A tryptophan on a loop marks this site on the target, the SMI1-KNR4 cell-wall protein from Micromonosporaceae, with acidic side chains, small nonpolar patches and a helical arginine making up much of the rest. The binder is a 66-residue minibinder. All structures and binding outcomes here are predictions, with no affinity measurements behind them.

Target sequence: MSAHEDAEEFIRLVRANSQIANIAGGCDEDLIARAEAQLGLSLPLTYREFLRQLGECDIAGEEFYGVWARDDDRNVLFGAVRMTLEARRTSAMPAALVVFMSDGMGGLYAMDTAASDEEGEAPVVLWEPGGSIPGSILERAADSFGGFALKRTKRALAALQ

Starting binder: AEIRLEIPVGQADLSPEMRAALNELKKALRERGEDVPNVDIVVKSVSPDGVEFELPDGDIVAVPLP

Modelled complex:
């Protein structure tokens, strides 16, 4: 399945299992553009679709950081934007990485936009603050956000059965 | 009866009731402009009356169960 098809199925699964999910609500185009401007990059297409459709969510214990803004100041962005900018500042994380999930042990799953493919997708890598060094080879967890999110969600849902 | 858990939300096997309580907590945090990832939230206790969560600043938030 393509990354786009994976992302569509991921979103469908989240909505179909809303009783065990938390959905923040989709981002408008202005909010996504503000996120890209603050990050200094273009977001992978399947992650952008996740933001548009769900905004941020958790499902069956898997939390995917999205983007949301403070109600009284839409220039103050949270979720993936805050997590990414903090990681850049505190751990020398390369500027091309966009954090969207914690591994639960201090590691950060991130999209590596410096390695984007021709379809506008970036591989998912693991950045370990205190261990990873800029320029080093990072553990690759998936070829796209869409593929990663679908795989993690399916695994989590299967574990509940 | 009250059950004291003291485990991170991301590592807890949440019952449907505890998950509903977490969802209410997350909604309230968002309304207050507080960005607190699940991995930074600790379930302190569960009772028939509700769930107590600890935030990274040490604040305890009680969420009633229906």
């Amino acid at each position: 399945m393509s990354a786009h098809e994976d992302a569509e199925e991921f979103i469908r699964l989240v909505r179909a299992n809303s009783q065990i999910a938390n959905i923040a609500g989709g981002c408008d185009e202005d909010l996504i553009a503000r996120a890209e401007a603050q990050l200094g990059l273009s977001l992978p297409l399947t992650y952008r679709e996740f933001l548009r459709q769900l905004g941020e969510c958790d499902i069956a214990g898997e939390e995917f950081y999205g983007v949301w803004a403070r109600d009284d100041d839409r220039n103050v962005l949270f979720g993936a934007v805050r997590m990414t900018l903090e990681a850049r500042r505190t751990s020398a994380m390369p500027a091309a990485l966009v954090v969207f999930m914690s591994d639960g042990m201090g590691g950060l799953y991130a999209m590596d936009t410096a390695a984007s493919d021709e379809e506008g997708e970036a591989p998912v890598v693991l950045w370990e603050p205190g261990g990873s060094i800029p320029g080093s080879i990072l553990e690759r967890a998936a070829d796209s956000f869409g593929g990663f999110a679908l795989k993690r969600t399916k695994r989590a849902l299967a574990a509940l059965q | 009866a009250e059950i004291r858990l003291e485990i991170p939300v991301g590592q807890a096997d949440l019952s449907p009731e505890m998950r509903a309580a977490l969802n209410e907590l997350k909604k309230a945090l968002r309304e207050r402009g507080e960005d607190v990832p699940n991995v930074d939230i600790v379930v302190k206790s569960v009772s028939p009356d509700g769930v107590e969560f600890e935030l990274p600043d040490g604040d305890i938030v009680a969420v009633p169960l229906p």

The binder docks through its first helix and the loop that follows. Each step edits the working design, the best so far. Edited residues are always the binder's, and their contact partners are the target's.

## Step 1: positions 10, 19 and 23

Gly10 goes to Asn, Arg19 to Tyr and Asn23 to Phe. Gly10, in a loop, has no steady contact; on the helix, Arg19 rests on target Ile20, and Asn23 hydrogen-bonds to Asn22 and the Ala21 backbone.

Predicted affinity is higher than at the start, and this variant becomes the working design. Tyr19 lies against Ile20, Ala60 and Gly61, hydrogen-bonding to the Ala60 backbone, while Phe23 covers Ile20, Ala21, Asn22 and Asp58. Asn10 only grazes Gly104, so the rings probably help by burying the surface around Ile20.

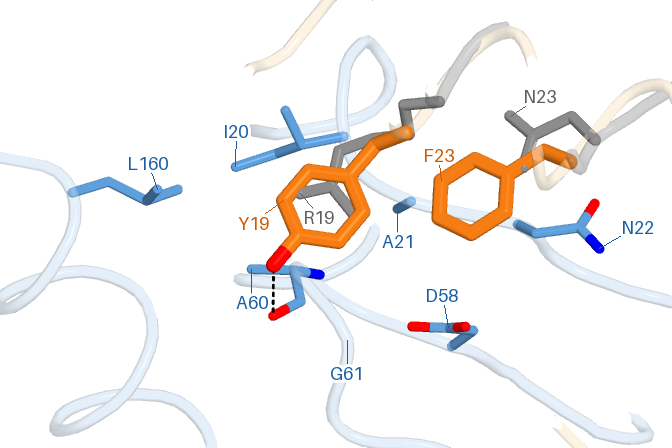
Arg19 to Tyr and Asn23 to Phe near target Ile20, Asn22 and Ala60, with old side chains gray, new ones orange and target residues blue. Each close-up shows one of several predicted models, with close polar atoms joined by dashes; the description keeps to bonds found in a majority of the models.

## Step 2: positions 34 and 37

In the binder's loop, Glu34 goes to Tyr and Pro37 to Lys. Glu34 brushes target Trp68, and Pro37 sits against Tyr65 and Met83.

Built from the working design, this variant is predicted to be much the weaker binder. No reliable docking emerges. Proline restricts the backbone, so losing it may loosen the loop, though Tyr34 could also contribute.

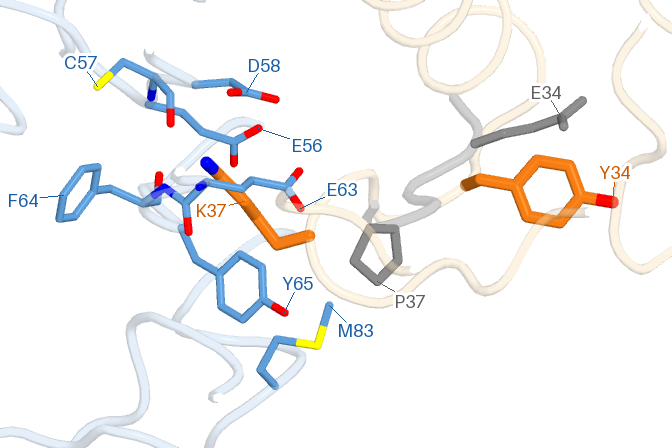
Pro37 to Lys and Glu34 to Tyr, overlaid on the earlier pose, with target Glu63, Tyr65 and Met83.

## Step 3: positions 23 and 30

Phe23 goes to Leu and Arg30 to Asn. Phe23 covers the target's Ile20 patch; Arg30, further along the helix, lies against Ala24 and Trp68 and forms a salt bridge with Glu56.

The computed reading is a probable large loss in affinity, with no dependable bound arrangement. Asparagine lacks arginine's reach and charge, and leucine offers less surface than phenylalanine; either may matter.

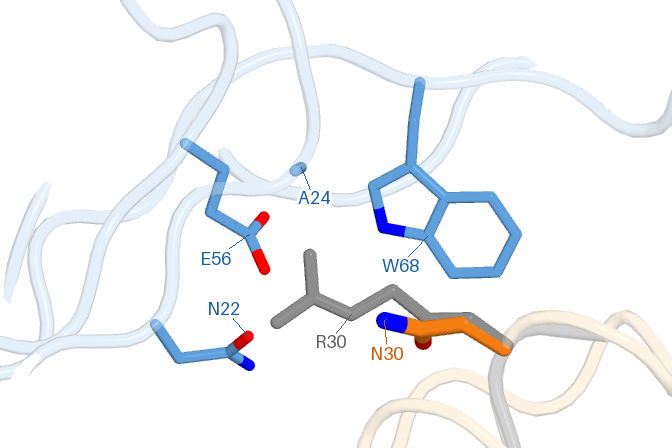
Arg30 to Asn, overlaid on the earlier pose, with target Ala24, Glu56 and Trp68.

## Step 4: positions 16 and 37

Pro16 goes to Ala and Pro37 to Leu. Pro16, in the helix, touches target Ile20, and Pro37 meets Tyr65 and Met83.

The modelled association is far weaker than in the working design, and the binder's placement is uncertain. Both replacements are nonpolar, which suggests that proline's shape or rigidity matters at one position or both.

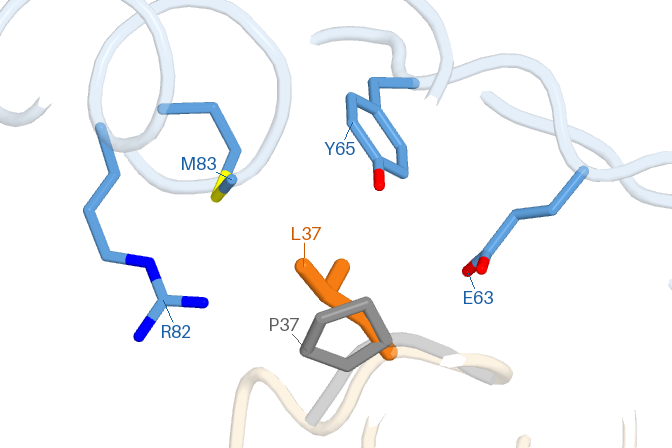
Pro37 to Leu beside target Tyr65, Arg82 and Met83.

## Step 5: positions 16, 26 and 30

Pro16 goes to Val, Lys26 to Tyr and Arg30 to His. These helix residues respectively touch target Ile20, pair with Glu63, and pair with Glu56 beside Trp68.

Put simply, the binder is expected to hold much less tightly. It finds no convincing position, plausibly because largely uncharged rings replace the positive side chains facing the target's glutamates.

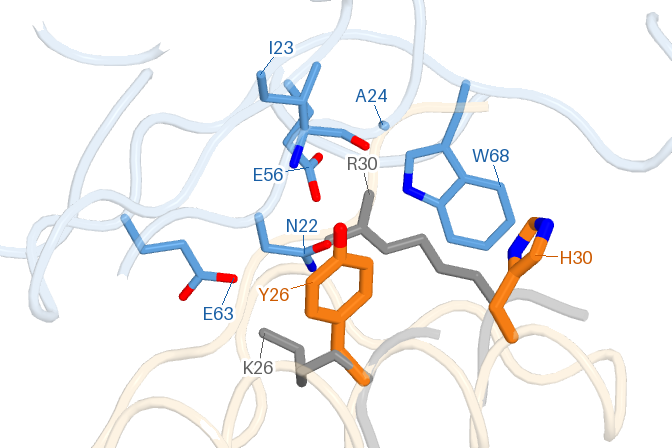
Arg30 to His and Lys26 to Tyr, overlaid on the earlier pose, with target Glu56, Glu63 and Trp68.

## Step 6: positions 17 and 38

Glu17 goes to Pro and Asn38 to Leu. Glu17, early in the helix, has no steady partner; Asn38, in the loop, hydrogen-bonds to target Asp58 and, through its backbone, to Glu63.

The edits are predicted to favor complex formation and are carried forward. Leu38 keeps the backbone bond and nestles against Asp58, Gly61 and Glu63, so added packing may outweigh the lost side-chain bond. Pro17 stays off the interface but could steady the start of the helix. In this model, Tyr19 bonds to the Gly61 backbone.

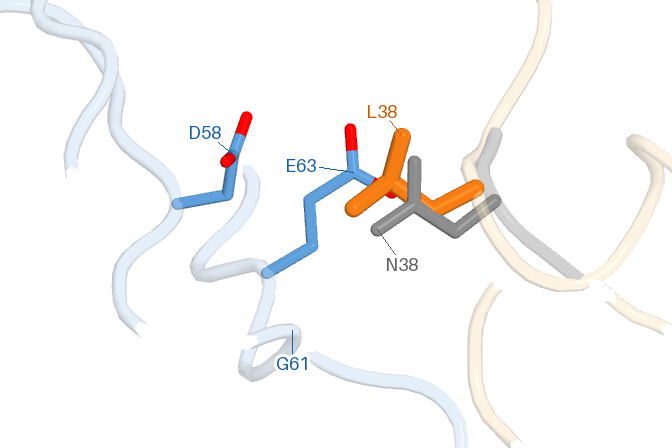
Asn38 to Leu among target Asp58, Gly61 and Glu63.

## Step 7: positions 19, 23 and 61

Tyr19 reverts to Arg and Phe23 to Asn, and Val61 goes to Ile. The rings cover target Ile20 and its surroundings; Val61, on a strand, lies outside the interface.

Predicted affinity is far lower than the working design's. Arg19 touches Gln19 and Ile20 and pairs with Asp58, but Asn23 only skims Ala21 and Asn22, and Leu38 leaves Gly61. Ile61 contacts nothing steadily. The new salt bridge apparently cannot replace aromatic packing.

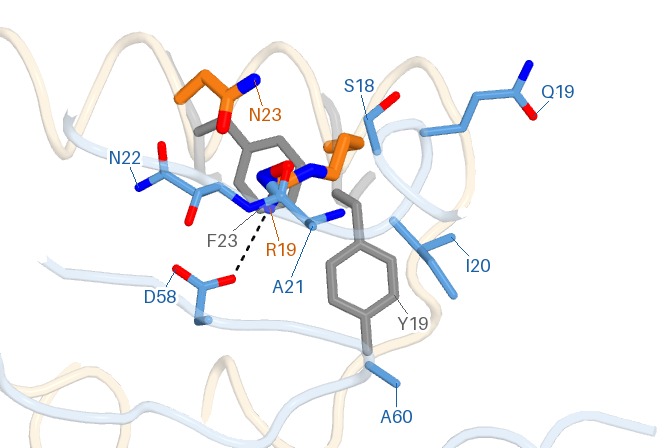
Tyr19 to Arg and Phe23 to Asn near target Ile20, Asn22 and Asp58.

## Step 8: positions 19, 33 and 35

Tyr19 goes to Ala, Gly33 to Leu and Asp35 to Val. Tyr19 covers target Ile20 and Ala60, and Gly33 grazes Trp68 and Phe78. Asp35, in the loop, sits against those same rings, bonds to the Gly79 backbone and forms a salt bridge with Arg82.

Against the working design, this is computed to be a much weaker binder, with no trustworthy docking. Valine cannot reproduce aspartate's polar network, a likely cost alongside the missing tyrosine.

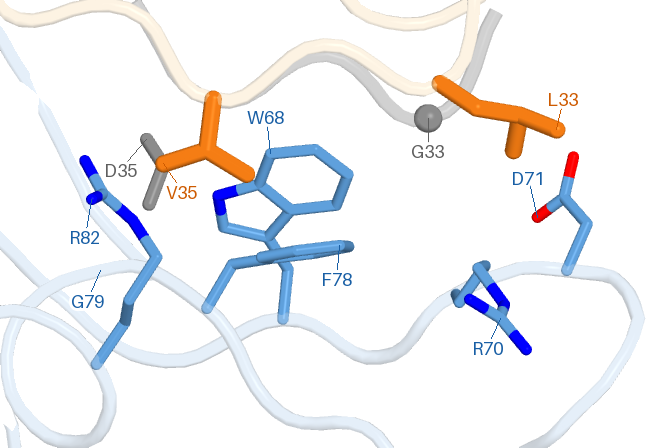
Asp35 to Val and Gly33 to Leu, overlaid on the earlier pose, with target Trp68, Phe78 and Arg82.

## Step 9: positions 19, 34 and 37

Tyr19 goes to Pro, Glu34 to Ile and Pro37 to Gln. Tyr19 spans target Ile20 to Gly61, Glu34 brushes Trp68, and Pro37 rests on Tyr65.

The prediction points to a loss in affinity. Gln37 adds contact with Met83 and a hydrogen bond to Arg82, and Ile34 still only brushes Trp68. Pro19, however, reaches just Ile20, while Phe23 and Leu38 shed contacts, suggesting that tyrosine supports its neighbors' packing.

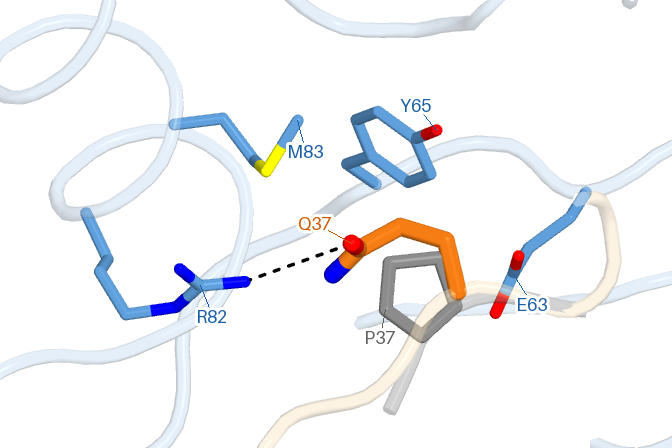
Pro37 to Gln beside target Tyr65, Arg82 and Met83.

## Step 10: positions 23 and 34

Phe23 goes to Leu and Glu34 to Gln. Phe23 lies across target Ile20, Ala21 and Asn22, while Glu34 is marginal at Trp68.

The modelled association is weaker than in the working design. Leu23 retains only Asn22, and Gln34 stays marginal. Leucine seems too small to span the patch.

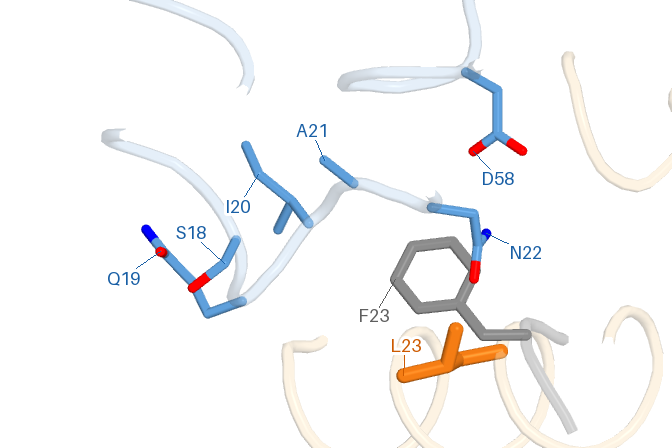
Phe23 to Leu near target Ile20, Ala21 and Asn22.

## Step 11: positions 30 and 35

Arg30 goes to Asn and Asp35 to Leu. Both touch target Trp68, and they pair with Glu56 and Arg82 respectively.

In short, a much looser hold is expected, and no bound position is credible. Losing the complementary charges around the tryptophan is the likely cause.

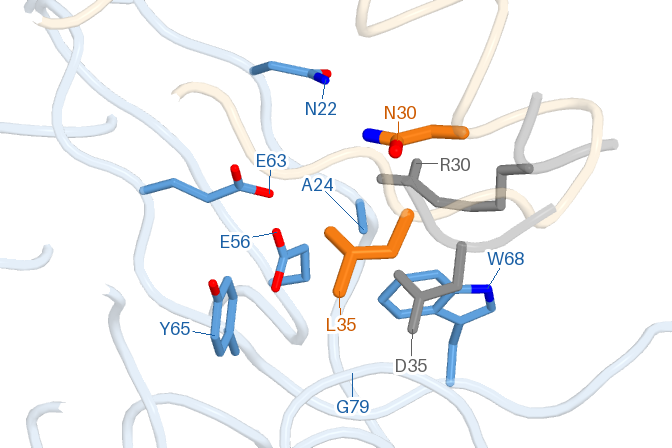
Asp35 to Leu and Arg30 to Asn near target Glu56, Trp68 and Gly79.

## Step 12: positions 19, 31 and 39

Tyr19 goes to Met, Glu31 to Thr and Val39 to Asn. Tyr19 bonds to the target's Gly61 backbone, Glu31 grazes Asp71 from the helix, and Val39 touches Ser102 from the loop.

The edits are predicted to strongly disfavor complex formation. Met19 lies along Gln19, Ile20 and Ala21, without the backbone bond, and Phe23 and Leu38 again lose packing. Thr31 remains peripheral, and Asn39's hydrogen bond to Ser102 apparently does not compensate.

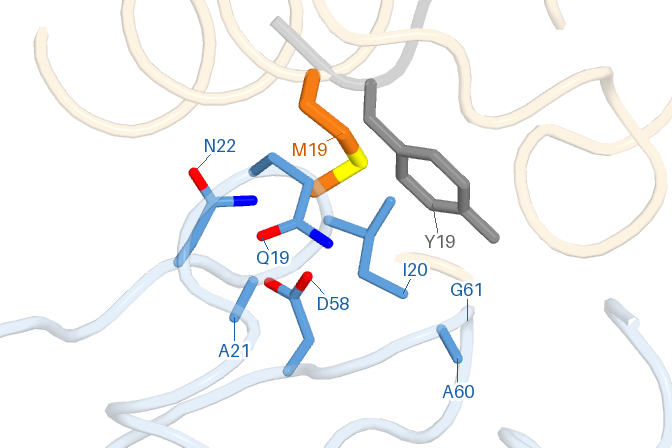
Tyr19 to Met near target Gln19, Ile20 and Ala21.

## Step 13: positions 19 and 37

Tyr19 goes to Met and Pro37 to Phe. Tyr19 reaches target Ile20, Ala60 and Gly61; Pro37 meets Tyr65.

Affinity appears far lower in the prediction. Phe37 spreads over Glu63, Tyr65, Gly79 and Met83, but Met19 keeps only Ile20, and Phe23 slips off Ile20 and Ala21. Broader loop contact seemingly cannot offset a poorer fit at the helix.

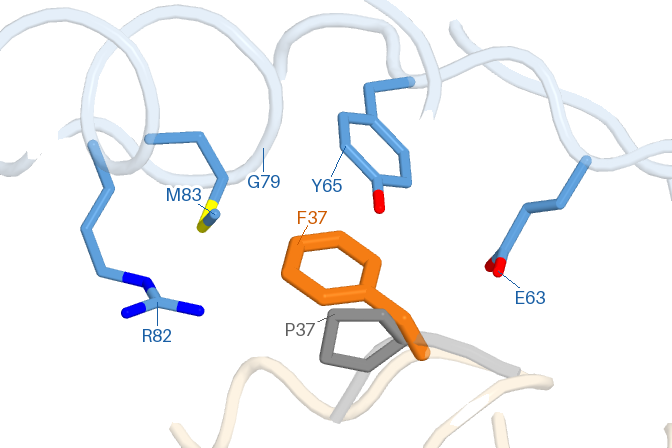
Pro37 to Phe among target Glu63, Tyr65, Gly79 and Met83.

## Step 14: positions 30 and 38

Arg30 goes to Tyr and Leu38 to Ala. Arg30 links target Glu56 and Trp68, and Leu38 fits against Asp58, Gly61 and Glu63.

Made from the working design, this variant is predicted to bind far more weakly and has no settled placement. Tyrosine cannot supply the salt bridge, and alanine probably leaves a gap.

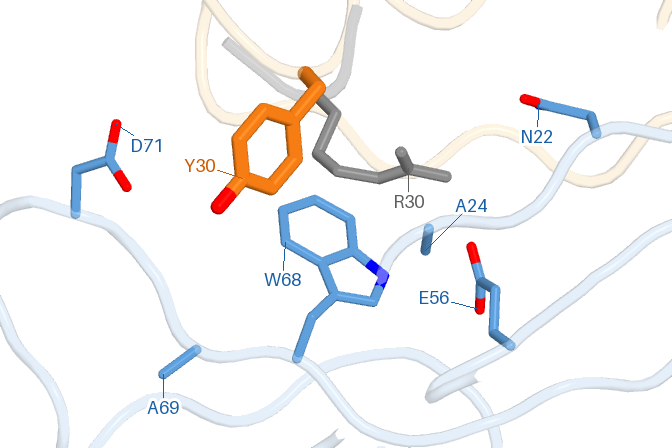
Arg30 to Tyr, overlaid on the earlier pose, with target Ala24, Glu56 and Trp68.

## Step 15: positions 30 and 31

Arg30 and Glu31 each go to Leu. Arg30 pairs with target Glu56 beside Trp68, whereas Glu31 only skims Asp71.

The computed verdict is a probable steep loss in affinity, without reliable docking. Since Glu31 makes so little contact, the missing arginine is the likelier cause.

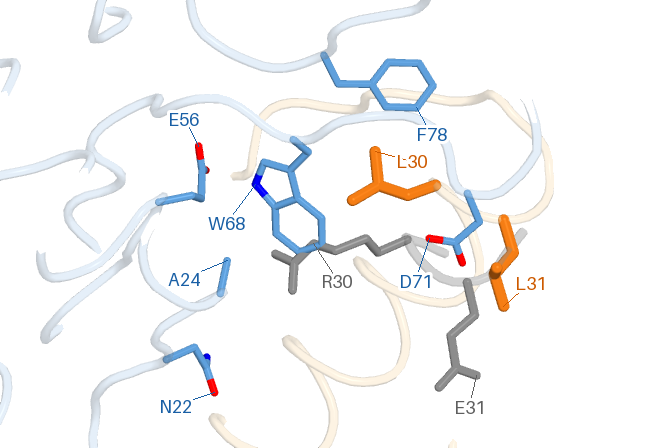
Arg30 to Leu and Glu31 to Leu near target Glu56, Trp68 and Asp71.

## Step 16: positions 23, 31 and 37

Phe23 goes to Met, Glu31 to Gln and Pro37 to Val. They respectively cover the target's Ile20 patch, graze Asp71 and rest on Tyr65.

The modelled association is much weaker than the working design's, and its geometry is unresolved. These mild-looking edits remove a flat ring and a backbone restraint, either of which may be needed.

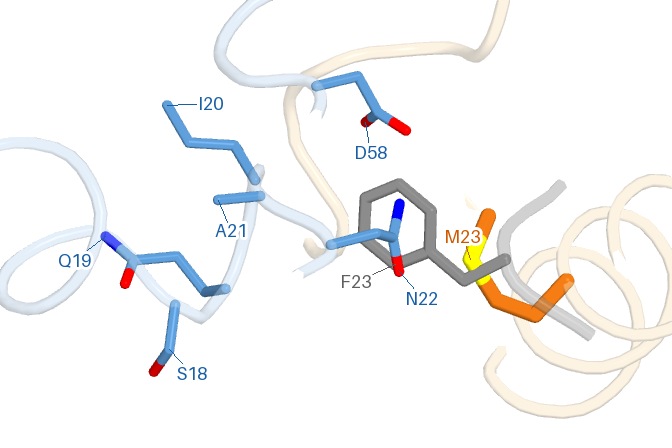
Phe23 to Met near target Ile20, Ala21 and Asn22.

## Step 17: positions 19, 26 and 37

Tyr19 goes to Met, Lys26 to His and Pro37 to Glu. Tyr19 covers target Ile20 and Ala60, Lys26 pairs with Glu63, and Pro37 touches Tyr65.

Put simply, the binder is expected to hold far less tightly, with no convincing bound state. Besides losing the tyrosine, it trades a positive charge for a negative one near Glu63, which probably repels it.

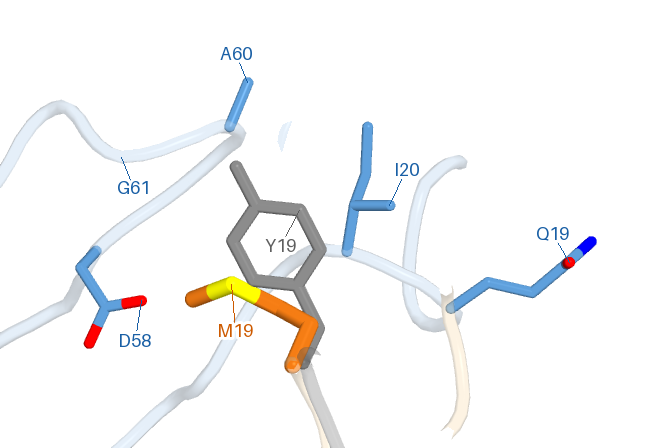
Tyr19 to Met, overlaid on the earlier pose, with target Ile20, Ala60 and Gly61.

## The final design and the target's preferences

The best design overall comes from step 6 and carries Asn10, Pro17, Tyr19, Phe23 and Leu38. It is predicted to bind better than the start, with a confidently modelled interface.

Final binder: AEIRLEIPVNQADLSPPMYAALFELKKALRERGEDVPLVDIVVKSVSPDGVEFELPDGDIVAVPLP

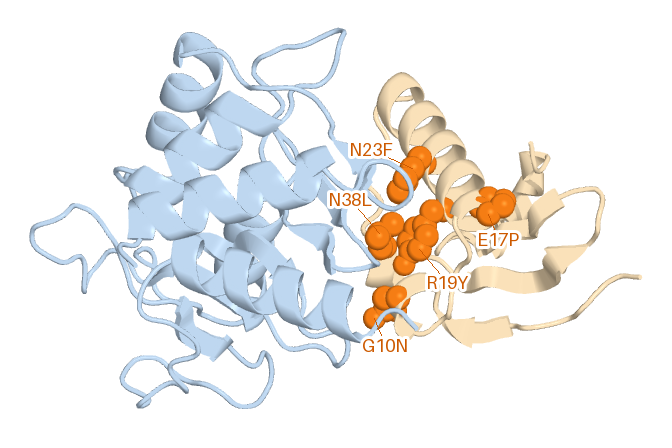
The final complex, with the target pale blue, the binder pale orange and side chains that differ from the start as orange spheres.

Because edits always come in groups, individual roles are inferred. On the binder's helix, the predictions favor aromatic rings over target Ile20: Tyr19, which also bonds to the backbone near Gly61, and Phe23. They favor long positive side chains at 26 and 30, facing target Glu63 and Glu56. In the binder's loop, they favor Asp35 against target Arg82 and Trp68, a rigid Pro37 on Tyr65, and a nonpolar Leu38 by Gly61, with Val39 retained at Ser102.

They argue against smaller or more flexible replacements for the rings, against neutralizing the salt bridges, and against trading Pro37 for extra contacts.